Scientist: The target is the HPt (histidine-containing phosphotransfer) domain-containing protein from Thalassotalea agarivorans.

Target sequence: MELLGNIMEKLHLDEALLEGYLSRLGKDTVVKMLDLYLNQVEQYLSDITKAATSSDNSDWTNACHKMKGAAGSVGLLKVYQLSADCEKSALSATQKAQLVEKMAEENNQAIAFFKQWLESV

Starting binder: HLGPEELEKLYAKLRKELKKGIFELIGGMKSPERVKDFLKLVKMVLKQLKKEGVMNEKHFKEMMKEVREEAEKRIKEIRGQ

This is the structural model for those sequences.
């Protein structure tokens, strides 16, 4: 359990980045970073969802780009990679809808691991 | 409730420590995209500190100016490598 949980955390979190934030900016600041991400991420996912059915593919690439930047800045590796892949790929509307659902699932897991990591430090 | 003098003391200490940490993080970044994304994150953090009353609009603008200048300097360094 502990070993599997530790492996999953490392797949989701850029812990070197987060440890850098912690040591240089303090835990209170890292907590604020998570809270700010939480306050914005639902809007990002909503925008990506709307873009999945847009006739203008630039809506999709722009929405994915914003999610990629936000996830990357707080070290959410799997969310970052998924957003980057979505931004660059030629996708059908059906494929986009499926990837939005996957992104929401990965985001929920990443947040859980981030909170768990914050409790351990 | 902090008066103006107490707020200035709090801000002076916070600015020194937070700026040092932010500049060190920027200095370690290796791509302009990473620096730009970090700058956006810093702006959101400073906006939240302002909302919480830890700094005022003048403090926010001063801090953002300094951080933005350091970010631009780092991006120029990266592109010159």
């Amino acid at each position: 359990m502990e070993l599997l949980g530790n492996i999953m955390e490392k797949l989701h979190l850029d812990e070197a980045l987060l440890e850098g934030y912690l040591s240089r900016l303090g835990k209170d600041t890292v907590v604020k970073m998570l809270d700010l991400y939480l306050n914005q991420v639902e809007q990002y996912l909503s925008d990506i969802t709307k873009a999945a059915t847009s006739s203008d593919n630039s809506d999709w690439t722009n929405a994915c780009h914003k999610m990629k930047g936000a996830a990357g800045s707080v070290g959410l590796l799997k969310v970052y990679q998924l957003s980057a892949d979505c931004e660059k790929s030629a996708l059908s509307a059906t494929q986009k809808a499926q990837l939005v659902e996957k992104m929401a699932e990965e985001n929920n897991q990443a947040i859980a691991f981030f909170k768990q990591w914050l409790e351990s430090v | 409730h902090l008066g103006p003098e107490e707020l200035e003391k709090l801000y002076a200490k916070l600015r020194k420590e937070l700026k040092k940490g932010i500049f060190e993080l920027i200095g370690g970044m290796k791509s302009p995209e990473r620096v730009k994304d970090f700058l956006k994150l810093v702006k959101m953090v400073l906006k939240q500190l302002k909302k919480e009353g830890v700094m005022n609009e003048k403090h926010f603008k001063e801090m953002m100016k300094e951080v933005r200048e350091e970010a631009e300097k780092r991006i120029k360094e990266i592109r010159g490598q």

Colleague: Every structure and every effect on binding here comes from computation, not experiment.

Scientist: The first step changes the binder with G28D and Q48E. Which is predicted to bind more tightly, this variant or the starting design?

Colleague: The variant, by a wide margin, so both changes are kept. In helix 1, G28 had no steady contact, whereas D28 forms a salt bridge with target R24. In helix 2, residue 48 shifts from target L36 to K32. Both new acids meet basic residues, which probably helps, though their contributions can't be separated.

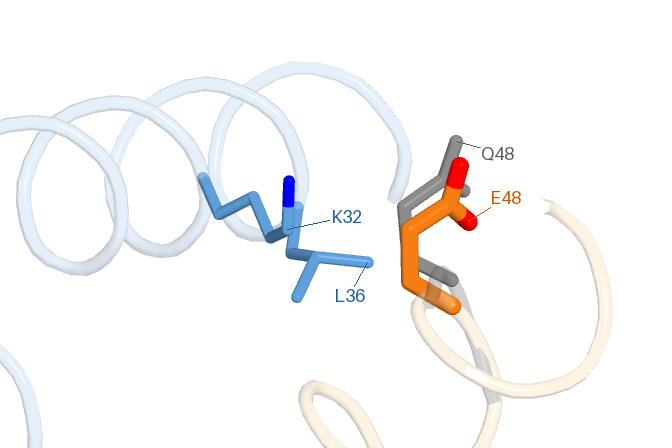
Q48E beside target K32 and L36, with the old side chain gray, the new one orange and target residues blue. In every panel, a dashed line is a polar contact in that particular model; only those that persist from model to model count as bonds in the text.

Scientist: Is binding predicted to be better with Y11K?

Colleague: Yes, better, and it carries forward. Neither tyrosine nor lysine at this helix 1 position steadily touches the target, so the contacts don't explain the gain.

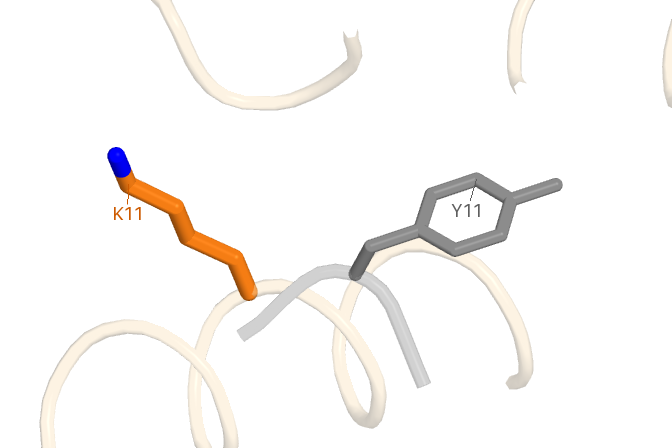
Y11K, with the old binder laid onto the new pose and no target residue close enough to draw.

Scientist: Do L2P, P4K and K50R together help, hurt or come out neutral?

Colleague: Neutral in the prediction, so they aren't kept. They lie in the opening loop, helix 1 and helix 2, respectively, and none engages the target before or after.

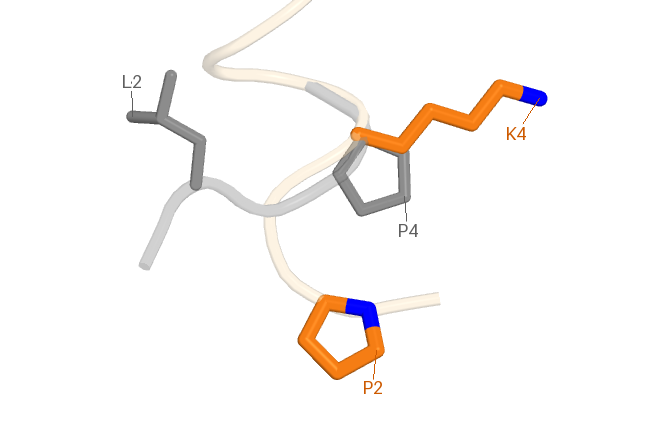
L2P and P4K, with the old binder laid onto the new pose and no target residue near enough to show.

Scientist: Do M44E, V54L and G80S weaken or strengthen predicted binding?

Colleague: They weaken it greatly and are dropped. Loop positions 54 and 80 make no steady contact either way. In helix 2, M44 rests against target L36, and glutamate puts a charge against that same nonpolar side chain. Binder E24 also stops leaning on target R24. I suspect M44E, but this step doesn't isolate it.

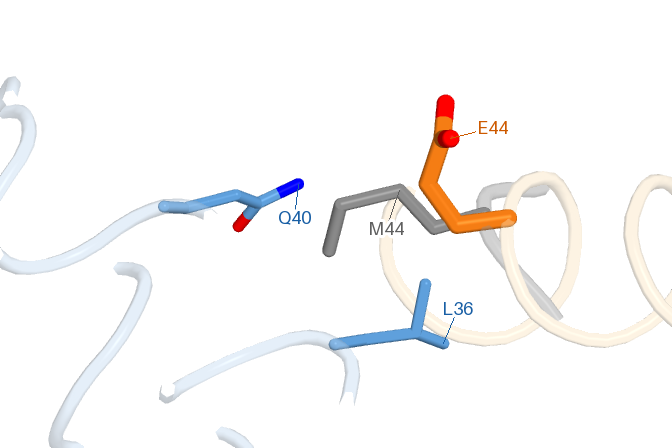
M44E with target L36 and Q40.

Scientist: I only have budget for variants expected to improve binding. Does H59Q with G80S qualify?

Colleague: It doesn't; predicted binding is flat, so the best design so far stands. Neither position 59 in helix 3 nor loop position 80 gains or loses a target contact.

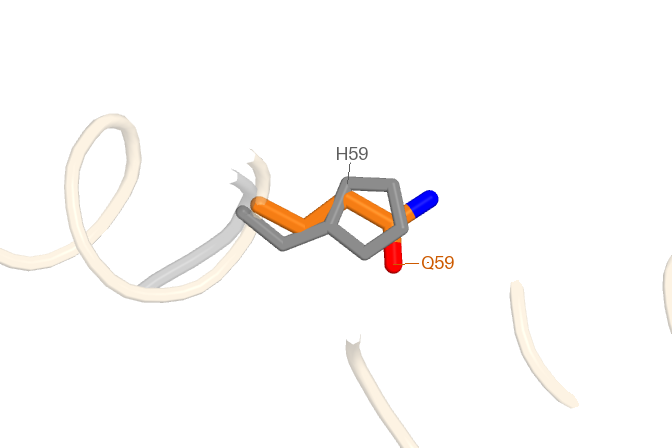
H59Q, with no target residue within drawing range.

Scientist: Compare M44E alone with the best design so far. Which is modelled as the tighter binder?

Colleague: The best design so far, by a long way. Glutamate still reaches target L36, and binder E24 again loses its close fit against target R24. So M44E suffices for a large loss, probably because a carboxylate gives up water beside leucine and gets no charged partner in return.

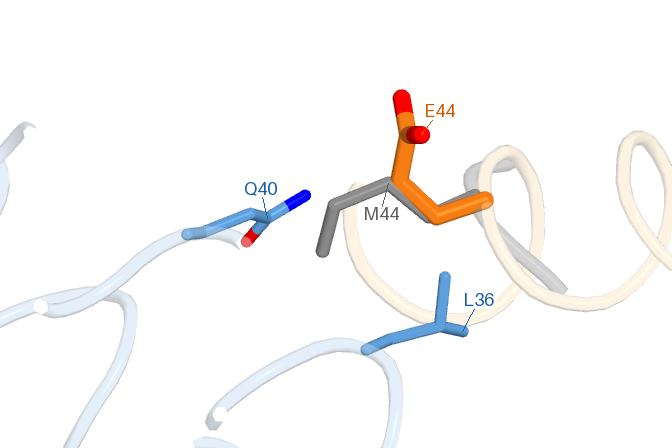
M44E as a single change, shown with target L36 and Q40.

Scientist: Should the binder hold the target better with I22Y?

Colleague: No, the prediction is far worse, so I22 stays. This helix 1 isoleucine only grazes target L25. Tyrosine makes fuller contact there, but binder E24 no longer nestles against target R24. The larger ring may nudge the helix out of position.

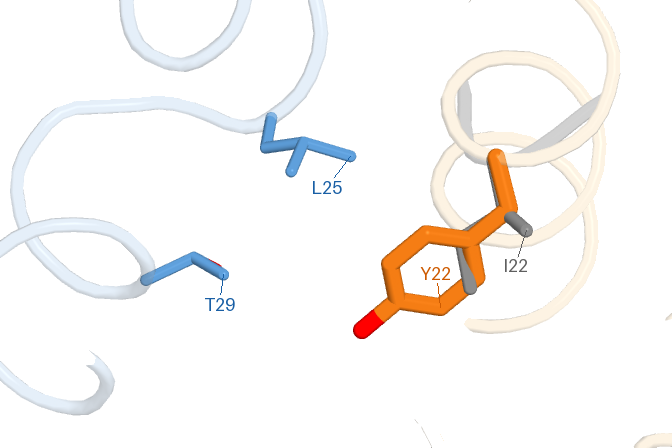
I22Y near target L25 and T29.

Scientist: How would you rate L14K, K36E and H59Q together?

Colleague: They help predicted binding, and all three are kept. In helix 1, L14 had no steady contact, but K14 forms a salt bridge with target D28. Binder R34 also regains a hydrogen bond to the target's G72 backbone, present in the starting design. Positions 36 and 59 stay out of contact. The new charge pair is a plausible cause, though it isn't tested alone.

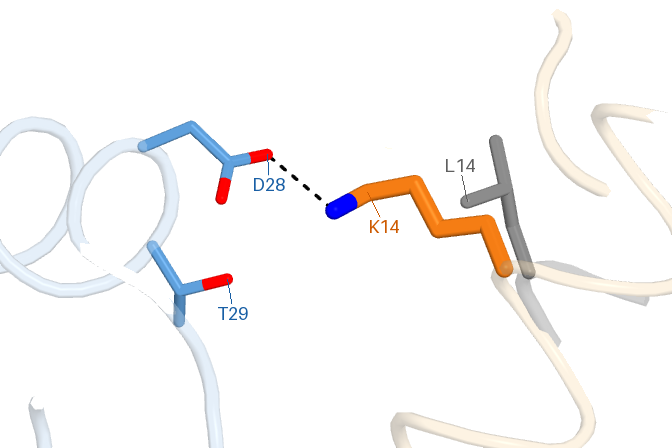
L14K with target D28 and T29.

Scientist: Are E24V and F38I expected to weaken or strengthen binding?

Colleague: To weaken it sharply, so neither stays. In helix 1, valine still touches target R24 but can't form glutamate's salt bridge. In helix 2, isoleucine still meets target Y21 but lacks phenylalanine's flat aromatic face. Either loss could matter.

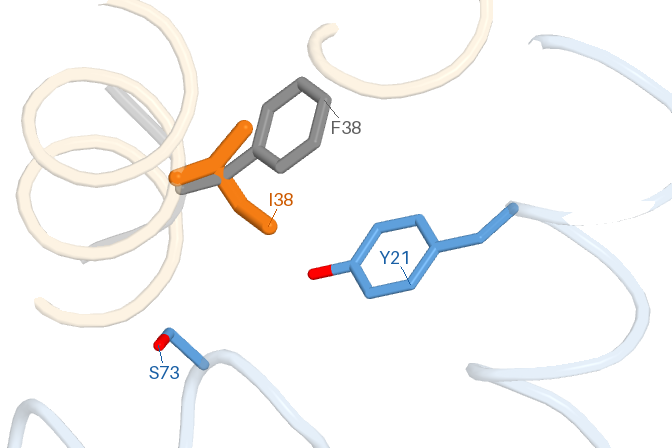
F38I with target Y21 and S73.

Scientist: Does the combination of R34Y, L41T and E48L earn a place in my budget?

Colleague: It doesn't; computed binding falls steeply. All are in helix 2. Y34 keeps the backbone hydrogen bond to target G72 and adds contact with L17. Binder L48 touches target L36 as well as K32, but can't complement the lysine's charge. L41 lay against target M33, S73 and V74; threonine keeps M33 and hydrogen-bonds to S73, but loses V74. The added contacts may not repay the lost charge and nonpolar bulk.

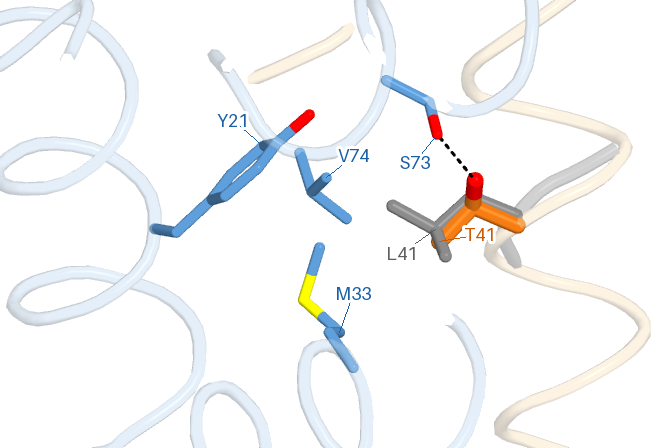
L41T among target Y21, M33, S73 and V74.

Scientist: Which should bind more tightly, a variant with E33D and L41A or the best design so far?

Colleague: The best design so far; the variant is predicted to be worse. In helix 2, the shorter D33 loses the salt bridge to target K68. A41 only brushes target M33 and S73, probably leaving a gap. Binder R34 and D37 pick up target L17 and S73, respectively, apparently without compensating.

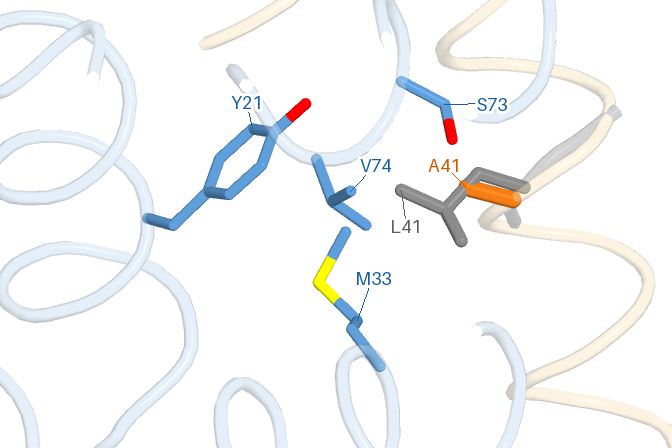
L41A among target Y21, M33, S73 and V74.

Scientist: Does L49I improve predicted binding?

Colleague: No, it's about the same, and L49 stays. Both of these helix 2 side chains lie against target K32. Binder R34 loses its hydrogen bond to target G72, suggesting that bond isn't essential.

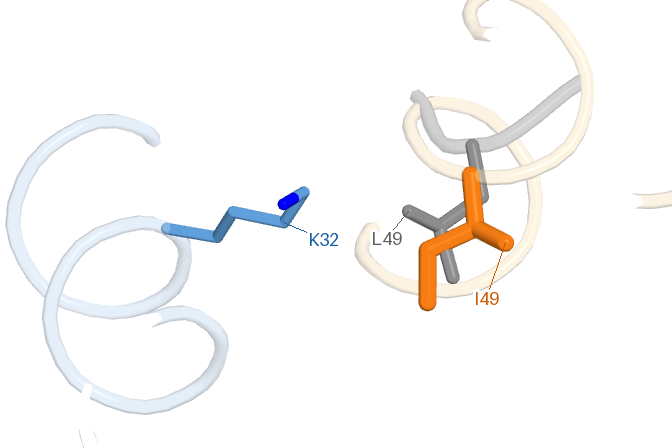
L49I beside target K32.

Scientist: Rate L25W: does it help, hurt or leave things unchanged?

Colleague: It hurts badly in the prediction and is dropped. Binder L25, in helix 1, nestles among target G20, Y21, R24 and L25. Tryptophan may be too large for that site, but the variant's placement is too uncertain to say what it touches.

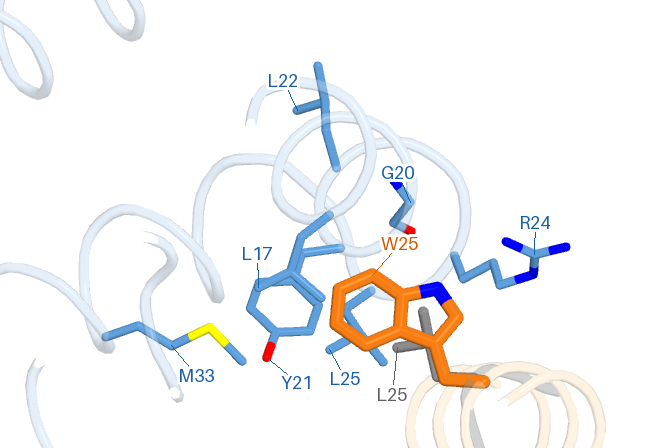
L25W laid onto the earlier design's pose, with target L17, G20, Y21, L22, R24, L25 and M33.

Scientist: Does E33V weaken or strengthen modelled binding?

Colleague: Neither; it's steady, and the change isn't kept. The salt bridge to target K68 goes, as do binder R34's bond to target G72 and binder M44's contact with target Q40. The bridge therefore looks dispensable, which points to L41A as the likelier cause of the loss when it was paired with E33D.

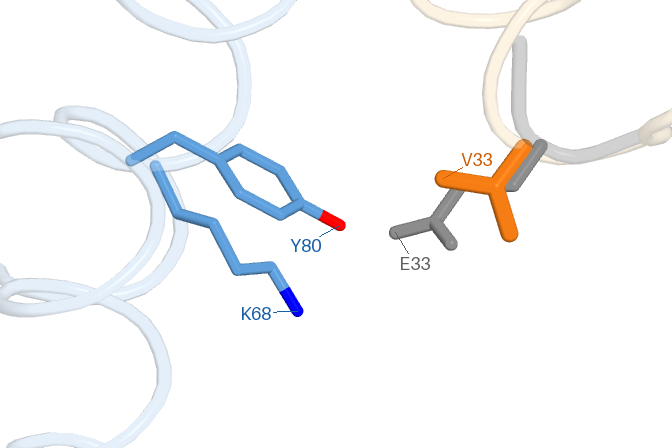
E33V with target K68 and Y80.

Scientist: Would E24L, L25I and L41Q together qualify for my budget?

Colleague: They wouldn't; predicted binding drops heavily. Binder L24 touches target R24 without a salt bridge, and I25 loses target G20. Q41 hydrogen-bonds to target S73 but gives up V74 and brings a polar amide against M33. The blame can't be divided, though as with threonine, that hydrogen bond doesn't rescue the variant.

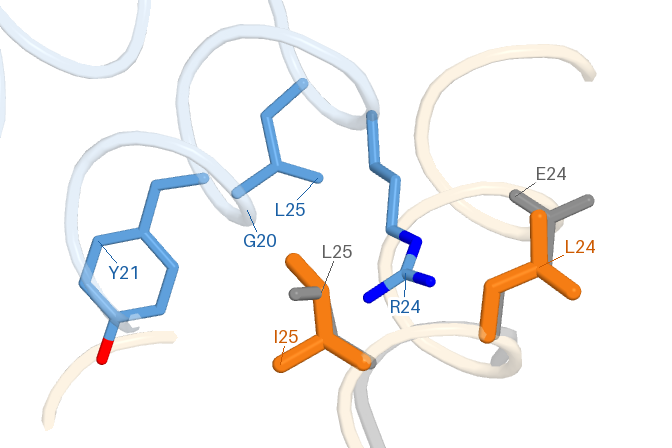
L25I and E24L with target G20, Y21, R24 and L25.

Scientist: Set K14P, V45A and L49I against the best design so far. Which is the tighter predicted binder?

Colleague: The best design so far, by far. P14 loses the salt bridge to target D28, and proline may distort helix 1. In helix 2, V45 lightly touches target T29, K32, M33 and L36, while alanine only skims L36. I49 still meets target K32 and was neutral alone, so suspicion falls on the other two.

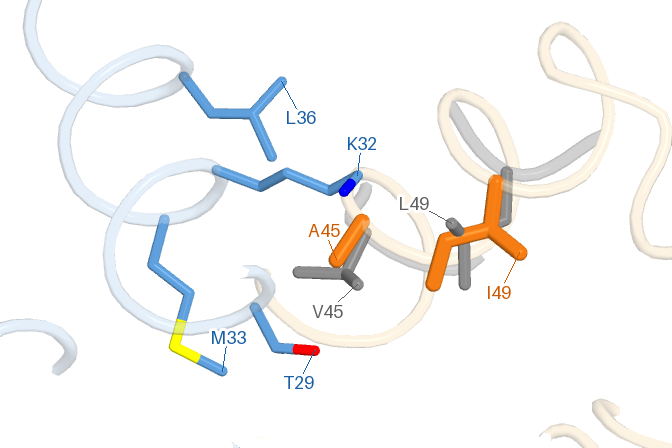
V45A and L49I with target T29, K32, M33 and L36.

Scientist: Is binding computed to be better with D28E and L49F?

Colleague: No, about the same, so they aren't adopted. Binder E28 preserves the salt bridge with target R24. F49 keeps target K32 and adds T29, while binder R34 loses its bond to target G72. Position 28 seems to accept either acid, and position 49 a larger nonpolar group.

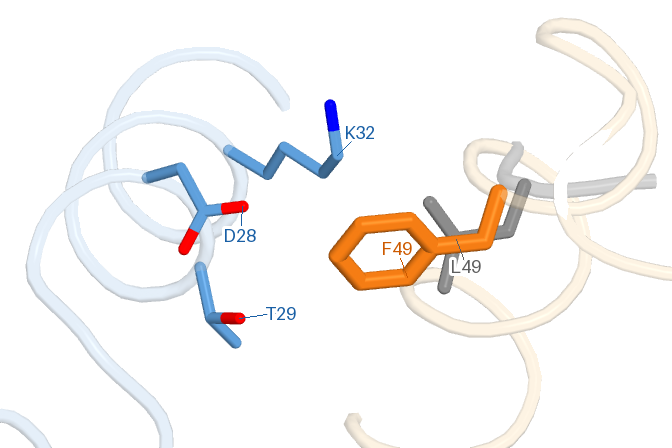
L49F with target D28, T29 and K32.

Scientist: What's your rating for D28I, R34N and E48L?

Colleague: They hurt predicted binding and are discarded. Binder I28 trades the salt bridge with target R24 for a glancing touch. N34 loses the bond to target G72, and L48 stays against target K32 without a complementary charge. Since the G72 bond has vanished harmlessly before, the lost acids are likelier causes.

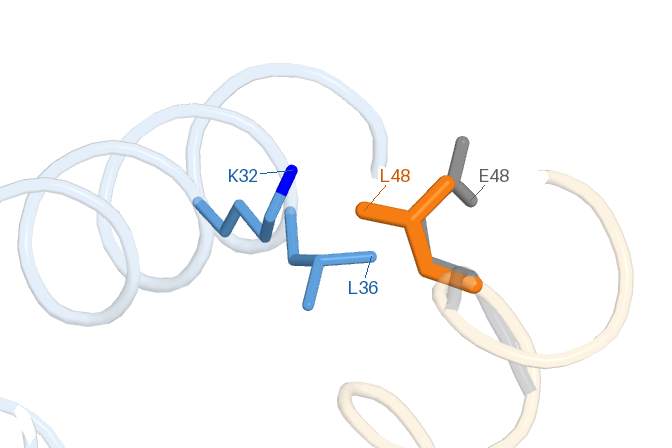
E48L with target K32 and L36.

Scientist: Is L41M expected to weaken or strengthen binding?

Colleague: Neither; it holds level, and L41 stays. Methionine keeps target M33 and exchanges S73 and V74 for L36. Nonpolar bulk near M33 seems to matter more than the exact neighbors.

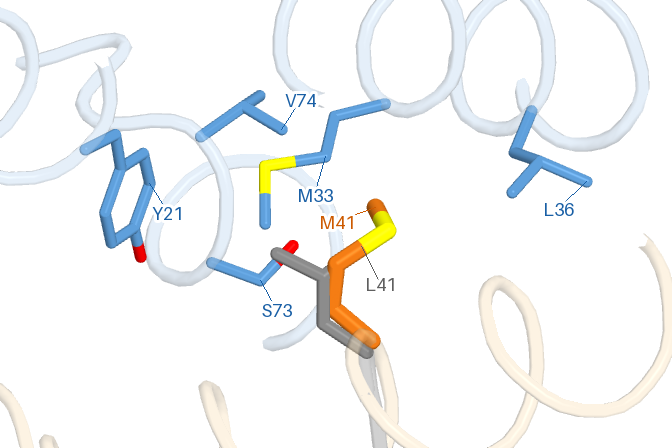
L41M among target Y21, M33, L36, S73 and V74.

Scientist: Which design comes out best overall?

Colleague: The one carrying Y11K, L14K, G28D, K36E, Q48E and H59Q. Its modelled interface is confident, and it is predicted to bind far better than the starting design.

Final binder: HLGPEELEKLKAKKRKELKKGIFELIGDMKSPERVEDFLKLVKMVLKELKKEGVMNEKQFKEMMKEVREEAEKRIKEIRGQ

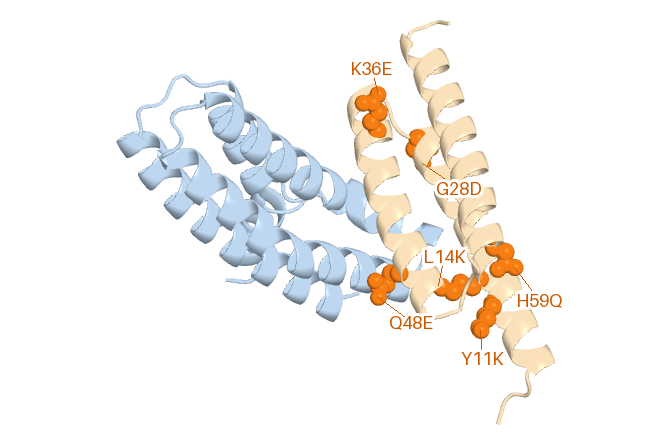
The whole final complex, with the target pale blue, the binder pale orange and side chains that differ from the start as orange spheres.

Scientist: So what does this target want from a binder?

Colleague: The predictions favor a fitted nonpolar center: binder L25 against target G20, Y21, R24 and L25, F38 against Y21, leucine or methionine at 41 against M33, and M44 against L36.

Around it, they favor complementary charges: acids at binder 24 and 28 for target R24, E48 and E52 near target K32, and K14 for target D28. That evidence comes from combined changes, and E52 is never varied. Binder K11 is also favored, for reasons the contacts don't reveal. Position 49 accepts several nonpolar side chains, and the bonds to target K68 and G72 look optional.

The clearest things to avoid are glutamate at binder 44, tyrosine at 22 and tryptophan at 25. Less certainly, the predictions disfavor small or polar residues at 41, nonpolar replacements for the acids at 24, 28 and 48, isoleucine at 38, alanine at 45 and proline at 14.